# An antibody Fv against a bacterial LysM domain

The target comes from a bacterial LysM peptidoglycan-binding domain-containing protein. Its site combines a helical face with neighboring loops, and the binder is an antibody Fv. All structures and changes in binding described here are computed, and none is measured.

Target sequence: MPGAENAGKPGYYTVKPGDTLIRIGLENGQSWKDIARWNNLENANLIEVGQVLRVVPPAAAAATAVAS

Starting Fv: VH: QVQLVESGGGLVKPGGSLRLSCAASGFNFNDALMNWVRQAPGKGLEWVGRILSKGQGGTTDHAAPVKGRFAISRDDSENTLYLQMNSLKTEDTAVYYCTTEPQEEVGGEDDLVEVWGQGTMVTVSS VL: DIQMTQSPSSLSASVGDRVTITCRAGQSIKRFLNWYQQKPGKAPKLLIYAASILYSGVPSRFSGSGSGTDFTLTISSLQREDFATYYCQQFREYTSFGGGTKVEIK

In silico complex, binder last:
């Protein structure tokens, strides 16, 4: 499954039955568009059960914001 | 045009059966989470049940008042959602709507699309 | 099954009035809350998605707020076409609707 190496890590979410990217965003307090961008998803409707998604801002983006 | 059209409503006696159809067009039905919602005359909206897309697991869930009596199915090759209603009761009398959960419109300018059909009337009466 | 309590059940108002409708969930639904408008003989129309996001084509006089258990729909200046019944809907655990609020001409 995509992202399986990150399963269980902080800031990652494993897609469950009935999830949509929109619902995952609402559950994790994030914009679904941001989640799509962080995971390079071209179509939000093509997530699969068991897929592991990053649901927090990337650490590199956070480090860049601090340096500014 | 994004559209849902319900059909199959009518008059049926208590204990009878009826099958409703919901024809979808203008969007990707195969990826859609579909709901049935009903409204008794002069009353509010009441959720009946849902069916997941095949990619989401394809399972169904039903509201307690209809569990065991109603069954939701879909035919992705025909872009059609179904509601099989068995052991009908007078309290099942309502307009039945099919609707989608919000989803991204493929090829459209809008970020989210949410669709309702016009409804089909089911009357359960002696 | 999450209970949704909507109030008031009905109200009378004049064109130009500010109208506020509330919805309370029996347990936290975060921002999994939609608002719908329904006119007699018609299917519901989505107004507000995810507590506060205005759906495409909906006039800006409609706004939504809240999270967790308490939610509000506000119409800042009521228009003739806004006389309708309004429903909240939670969609965090399956789905359920509030009992509706009928907005009538005073």
């Amino acid at each position: 499954m995509p992202g399986a190496e990150n399963a269980g890590k902080p800031g990652y979410y494993t897609v469950k039955p009935g999830d949509t990217l929109i619902r995952i965003g609402l559950e994790n307090g994030q914009s679904w568009k941001d989640i799509a961008r962080w995971n390079n998803l071209e179509n939000a409707n093509l997530i699969e059960v068991g897929q592991v998604l990053r649901v927090v801002p990337p650490a590199a983006a956070a480090a860049t914001a601090v340096a500014s | 045009q994004v559209q849902l059209v319900e059909s199959g409503g009518g008059l049926v006696k208590p204990g009878g059966s009826l099958r409703l159809s919901c024809a979808a067009s203008g969007f990707n039905f195969n990826d859609a989470l579909m709901n049935w919602v009903r409204q008794a005359p002069g009353k509010g909206l009441e959720w009946v049940g849902r069916i997941l897309s095949k990619g989401q697991g394809g399972t169904t869930d039903h509201a307690a008042p209809v569990k065991g009596r109603f069954a939701i199915s879909r035919d992705d090759s025909e872009n059609t959602l179904y509601l099989q209603m068995n052991s009908l009761k007078t309290e099942d009398t309502a307009v039945y709507y099919c609707t989608t959960e919000p989803q991204e419109e493929v090829g459209g300018e809008d970020d989210l699309v949410e669709v309702w059909g016009q409804g089909t009337m089911v009357t359960v009466s002696s | 099954d999450i209970q949704m309590t909507q109030s008031p059940s009905s109200l009378s108002a004049s064109v130009g009035d500010r109208v506020t409708i509330t919805c309370r969930a029996g347990q936290s639904i975060k921002r999994f809350l939609n608002w719908y408008q329904q006119k007699p003989g018609k299917a519901p129309k989505l107004l507000i998605y995810a507590a506060s996001i205005l759906y495409s084509g909906v006039p800006s006089r409609f706004s939504g707020s809240g999270s967790g258990t308490d939610f509000t729909l506000t119409i800042s200046s009521l228009q003739r076409e806004d006389f309708a019944t309004y429903y909240c809907q939670q969609f965090r655990e399956y789905t359920s609707f509030g009992g509706g609020t009928k907005v009538e001409i005073k």

Numbering is sequential along each chain, not an antibody scheme. Binder residues are marked VH or VL, and unmarked residues belong to the target. At the start, VL lies mainly against the helix bearing Ile22, Arg23, Leu26 and Glu27, while VH reaches that helix, Trp32 and the loops around Gly18 and Asn45. Each variant is built on the best design so far, the incumbent, and compared with it.

## The Arg23 helix and the Leu46 loop

With arginine in place of VL Phe32, the binder may well bind the target far less avidly. The phenylalanine packs against Arg23, Leu26 and Glu27, whereas the variant cannot be placed with confidence. Arginine probably covers Leu26 poorly and brings positive charge too near Arg23. The starting design stays.

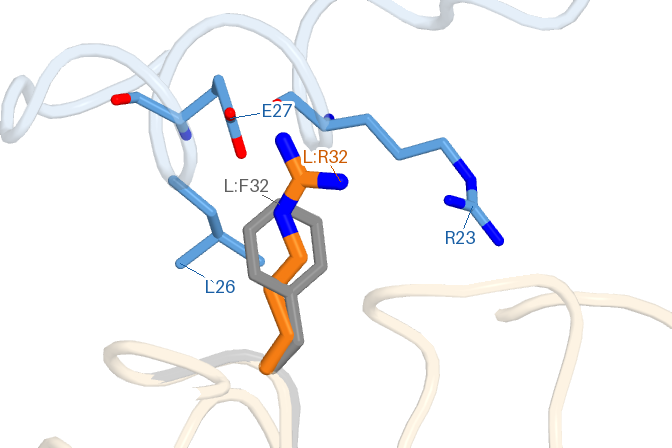
Arginine in place of VL Phe32, overlaid on the earlier pose near Arg23, Leu26 and Glu27, with the old side chain gray, the new one orange and target residues blue. In every panel, a dashed line is a polar contact in that particular model; only those that persist from model to model count as bonds in the text.

The variant with leucine in place of VH Gly55 and aspartate in place of VH Glu104 is a stronger predicted binder than the incumbent. The glycine only grazes Val49, but the leucine packs against Leu46 and Glu48. The aspartate keeps the glutamate's packing on Trp32 and backbone hydrogen bond to Asn45. New nonpolar contact is a plausible cause, though neither edit is tested alone. Both carry forward.

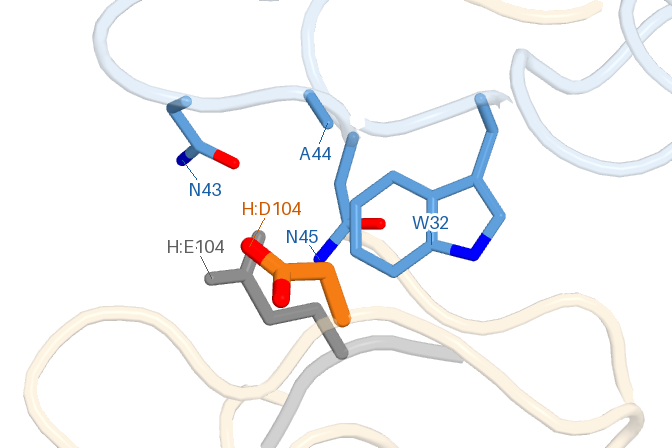
Aspartate in place of VH Glu104, with Trp32, Asn43, Ala44 and Asn45.

For serine in place of VH Asp111 and tryptophan in place of VL Phe32, the prediction is greatly weakened binding. No reliable pose emerges. Serine cannot make the aspartate's salt bridge with Lys33, and tryptophan may be too bulky against the helix. Either could be responsible, and neither is kept.

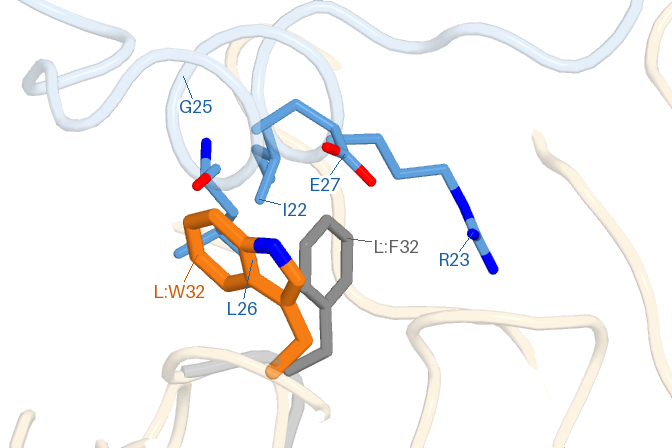
Tryptophan in place of VL Phe32, overlaid on the earlier pose near Ile22, Arg23, Gly25, Leu26 and Glu27.

The computed verdict on phenylalanine in place of VH Leu55 and tyrosine in place of VL Phe91 is sharply reduced binding. In the incumbent, VH Leu55 rests on Leu46 and Glu48, while VL Phe91 packs on Leu26 and hydrogen-bonds to Arg23 through its backbone. The variant's pose is too uncertain to interpret, though the added hydroxyl may be hard to accommodate near Leu26. Both edits are dropped.

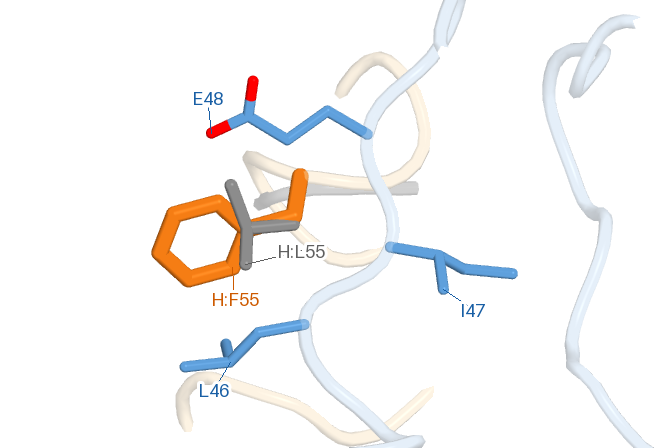
Phenylalanine in place of VH Leu55, with Leu46, Ile47 and Glu48.

With phenylalanine in place of VH Asp104 and aspartate in place of VL Phe91, the binder is expected to hold the target much less tightly. Again there is no dependable pose. One edit puts a large ring where a short acid meets Trp32 and Asn45, and the other puts a charge where a ring covers Leu26. The incumbent stands.

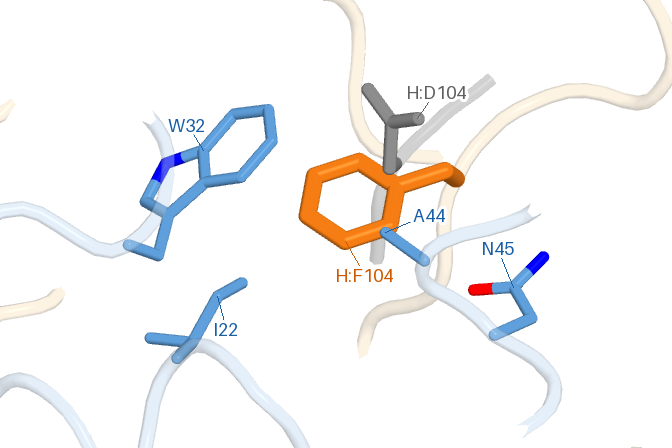
Phenylalanine in place of VH Asp104, with Ile22, Trp32, Ala44 and Asn45.

## The Gly18 loop and VL CDR1

The variant with phenylalanine in place of VH Leu33 is predicted to bind more strongly than the incumbent. The leucine only brushes Arg23, whereas the ring packs along Gly18, Asp19 and Thr20. A flat side chain probably suits this stretch, where glycine leaves the backbone exposed. Nearby, VH Asp31 gains a hydrogen bond to Asn43 and VH Leu52 reaches Pro17, although VH Gln56 loses a backbone hydrogen bond with Gly18. This lone edit carries forward.

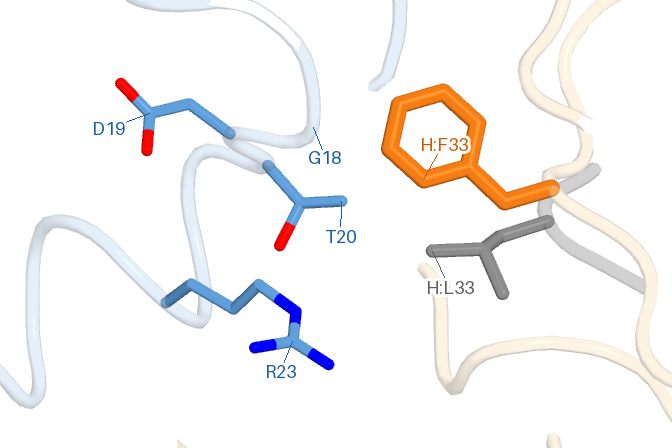
Phenylalanine in place of VH Leu33, with Gly18, Asp19, Thr20 and Arg23.

For leucine in place of VH Pro102 and isoleucine in place of VL Phe32, the predicted call is improved binding. The proline hardly meets Ile22, while the leucine packs on Asn45. The isoleucine still covers Arg23, Leu26 and Glu27, so that contact needs no ring. VH Gln103 gains a hydrogen bond to the Leu21 backbone, while VH Asp104 loses polar contacts with Trp32 and Lys33. The edits share the credit and both enter the incumbent.

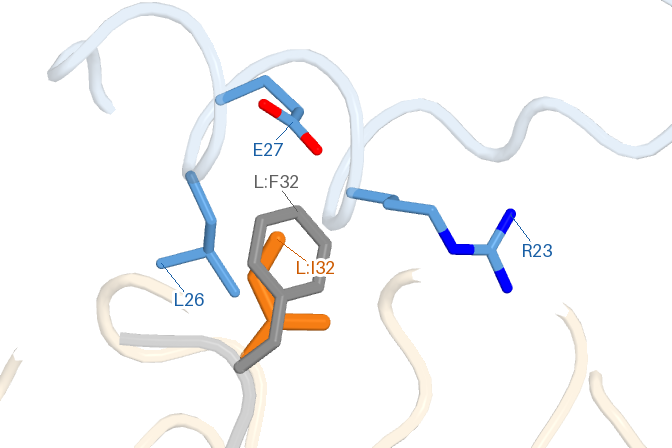
Isoleucine in place of VL Phe32, with Arg23, Leu26 and Glu27.

The modelled verdict on proline in place of VH Phe33 and glycine in place of VL Phe91 is much poorer binding. Proline makes no lasting contact where the ring lay along Gly18 to Thr20, and VH Asp31 lets go of Asn43 and Asn45. Glycine keeps the backbone hydrogen bond to Arg23, but removing a ring may leave the VL loop less well supported. Neither edit is retained.

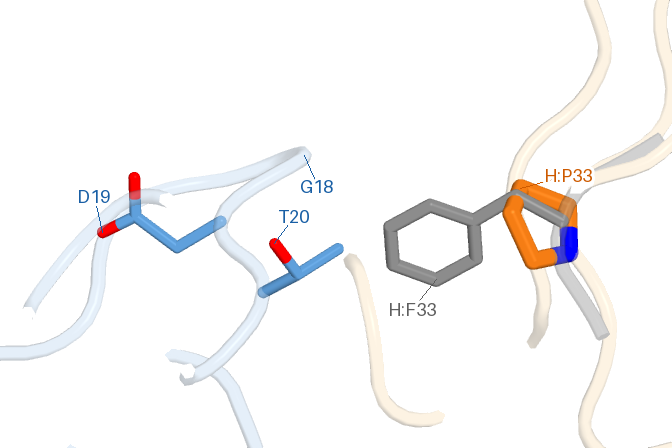
Proline in place of VH Phe33, with Gly18, Asp19 and Thr20.

With leucine in place of VH Glu105 and phenylalanine in place of VL Ile32, the binder may well bind about as before. VH position 105 trades a glancing contact with Trp32 for one with Asn45, and the restored ring meets the same helix residues as the isoleucine. VH Gln103 shifts from Leu21 to Thr20 and Asn45, while VH Leu102 leaves Asn45. Gains and losses may cancel, and the incumbent stays.

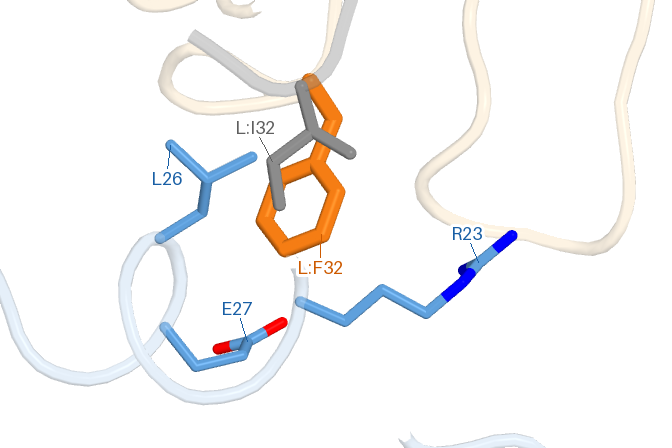
Phenylalanine in place of VL Ile32, with Arg23, Leu26 and Glu27.

The variant with lysine in place of VL Arg31 is, by prediction, roughly equivalent to the incumbent. The arginine packs on Leu26 and the lysine only skims it, suggesting that this contact contributes little. Arginine remains.

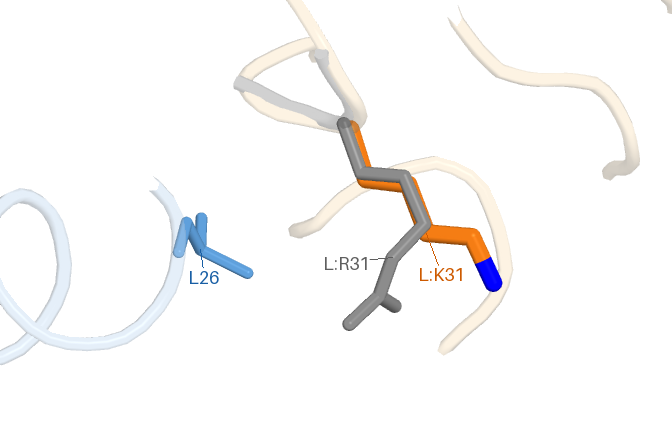
Lysine in place of VL Arg31, with Leu26.

## Around Glu27, Trp32 and Asn45

For tyrosine in place of VH Leu55 and isoleucine in place of VL Lys30, computed binding is essentially unchanged. Tyrosine keeps the packing on Leu46 but not on Glu48. Isoleucine still touches Glu27, without the lysine's salt bridge or hydrogen bond to its backbone, so those bonds appear dispensable here. A ring is tolerated at VH position 55, which casts suspicion on VL Tyr91 in the earlier pairing. Neither edit is adopted.

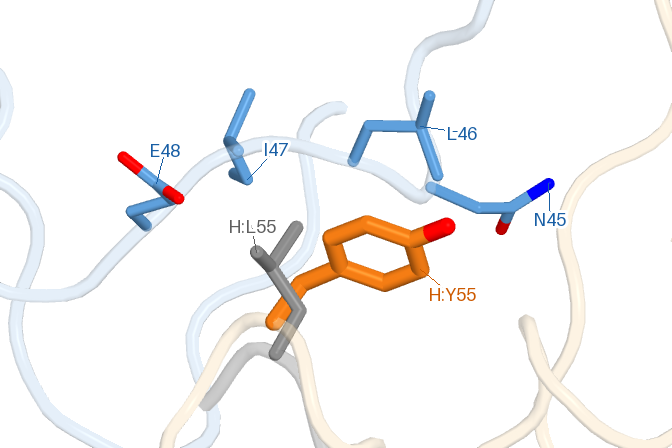
Tyrosine in place of VH Leu55, with Asn45, Leu46, Ile47 and Glu48.

The predicted verdict on histidine in place of VH Asp104 and isoleucine in place of VH Leu112 is little change in binding. By now the aspartate only grazes Trp32, as does the histidine. The isoleucine makes lighter contact with Ile22 than the leucine does. Both positions seem to allow some latitude, and the incumbent is unchanged.

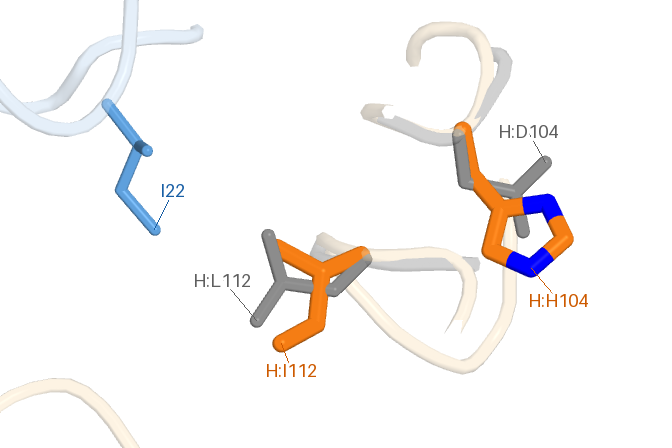
Isoleucine in place of VH Leu112 and histidine in place of VH Asp104, with Ile22.

With tyrosine in place of VH Leu52 and valine in place of VL Ile32, the binder is expected to bind far more weakly. Tyrosine keeps Gly18 but loses Pro17, and VH Gln56 loses its hydrogen bond to the Asp19 backbone. The shorter valine holds Arg23 and Leu26 but no longer reaches Glu27. The fit seems to loosen on both chains, so the blame cannot be assigned. Both edits are discarded.

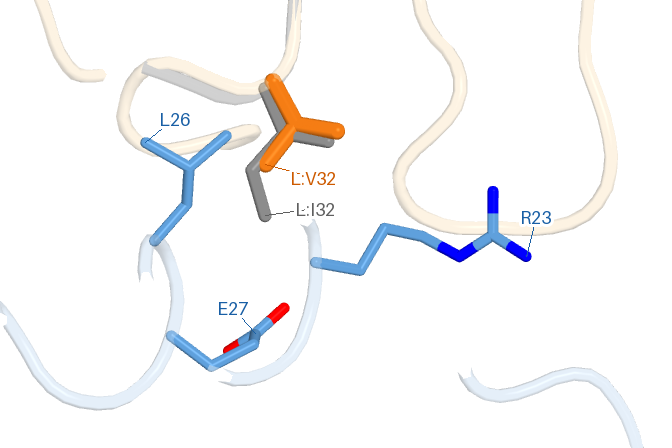
Valine in place of VL Ile32, with Arg23, Leu26 and Glu27.

The variant with isoleucine in place of VH Val106 and aspartate in place of VL Arg92 is a much weaker predicted binder than the incumbent. The valine packs on Trp32 and Lys33 and hydrogen-bonds to Lys33 through its backbone, while the isoleucine has no steady contact. The aspartate replaces a salt bridge to Glu27 with a like charge beside it. It pairs with Arg23 instead, but VH Glu101 loses its own bridge to that residue, so the charge reversal probably buys little. The incumbent stands.

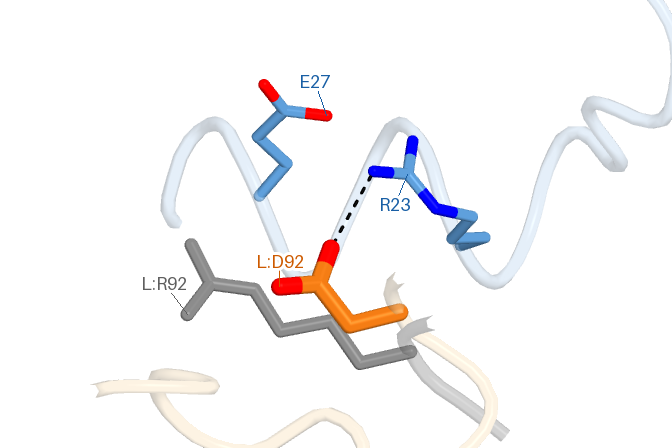
Aspartate in place of VL Arg92, with Arg23 and Glu27.

For serine in place of VH Asn30 and leucine in place of VH Glu105, the prediction is improved binding. VH position 30 has no steady contact before or after, and the leucine only brushes Asn45, so direct contacts do not explain the gain. VH Gln103 again moves to Thr20 and Asn45 as VH Leu102 leaves Asn45. VH Asp104 packs on Trp32, and VH Arg50 no longer sits close to the like-charged Arg23. The effect may be indirect, and both edits carry forward.

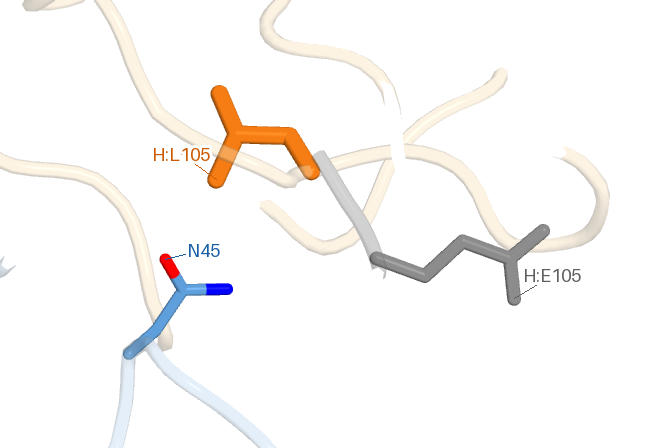
Leucine in place of VH Glu105 near Asn45, with the old binder overlaid on the new pose.

The computed verdict on histidine in place of VH Phe33 is about the same binding. Histidine still packs on Gly18 and exchanges the packing on Asp19 and Thr20 for a hydrogen bond to the Asp19 backbone. VL Ile32 and VL Arg92 lose packing on Glu27. Either flat ring appears to serve, and phenylalanine stays.

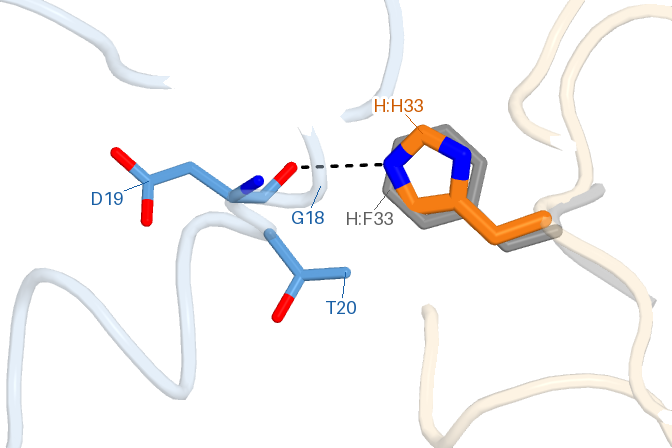
Histidine in place of VH Phe33, with Gly18, Asp19 and Thr20.

## The whole interface

The best design carries VH Ser30, Phe33, Leu55, Leu102, Asp104 and Leu105, together with VL Ile32. It is predicted to bind far better than the starting Fv, and its modelled interface is confident.

Final Fv: VH: QVQLVESGGGLVKPGGSLRLSCAASGFNFSDAFMNWVRQAPGKGLEWVGRILSKLQGGTTDHAAPVKGRFAISRDDSENTLYLQMNSLKTEDTAVYYCTTELQDLVGGEDDLVEVWGQGTMVTVSS VL: DIQMTQSPSSLSASVGDRVTITCRAGQSIKRILNWYQQKPGKAPKLLIYAASILYSGVPSRFSGSGSGTDFTLTISSLQREDFATYYCQQFREYTSFGGGTKVEIK

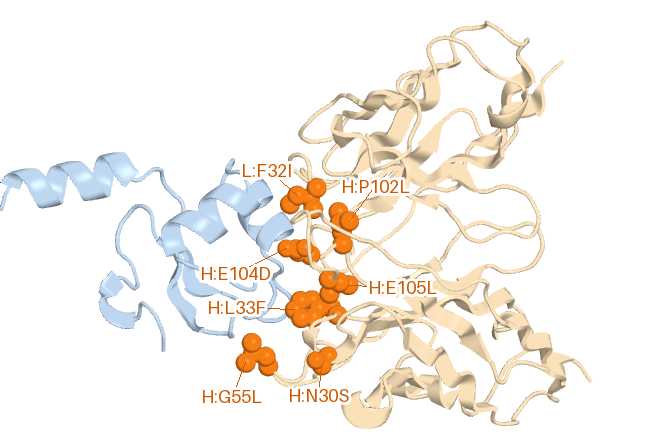
The final complex, with the target pale blue, the binder pale orange and side chains that differ from the start as orange spheres.

The predictions favor a flat ring at VH position 33 against the Gly18 loop, the only gain traced to a single edit. They also favor leucine at VH position 52 on Pro17 and Gly18, and a sizeable side chain at VH position 55 on Leu46. On the helix, VL position 32 does best with isoleucine or phenylalanine over Leu26 and Glu27. Around this packing, the favored design pairs VH Glu101 with Arg23, VH Asp111 with Lys33 and VL Arg92 with Glu27, while VH Asp31 and VH Gln103 hydrogen-bond to Asn43 and Asn45 respectively.

The predictions argue most directly against arginine at VL position 32. Tryptophan or valine there, proline at VH position 33, tyrosine at VH position 52, an acid at VL position 92 and every tested replacement of VL Phe91 also look best avoided, though each is seen only alongside another edit.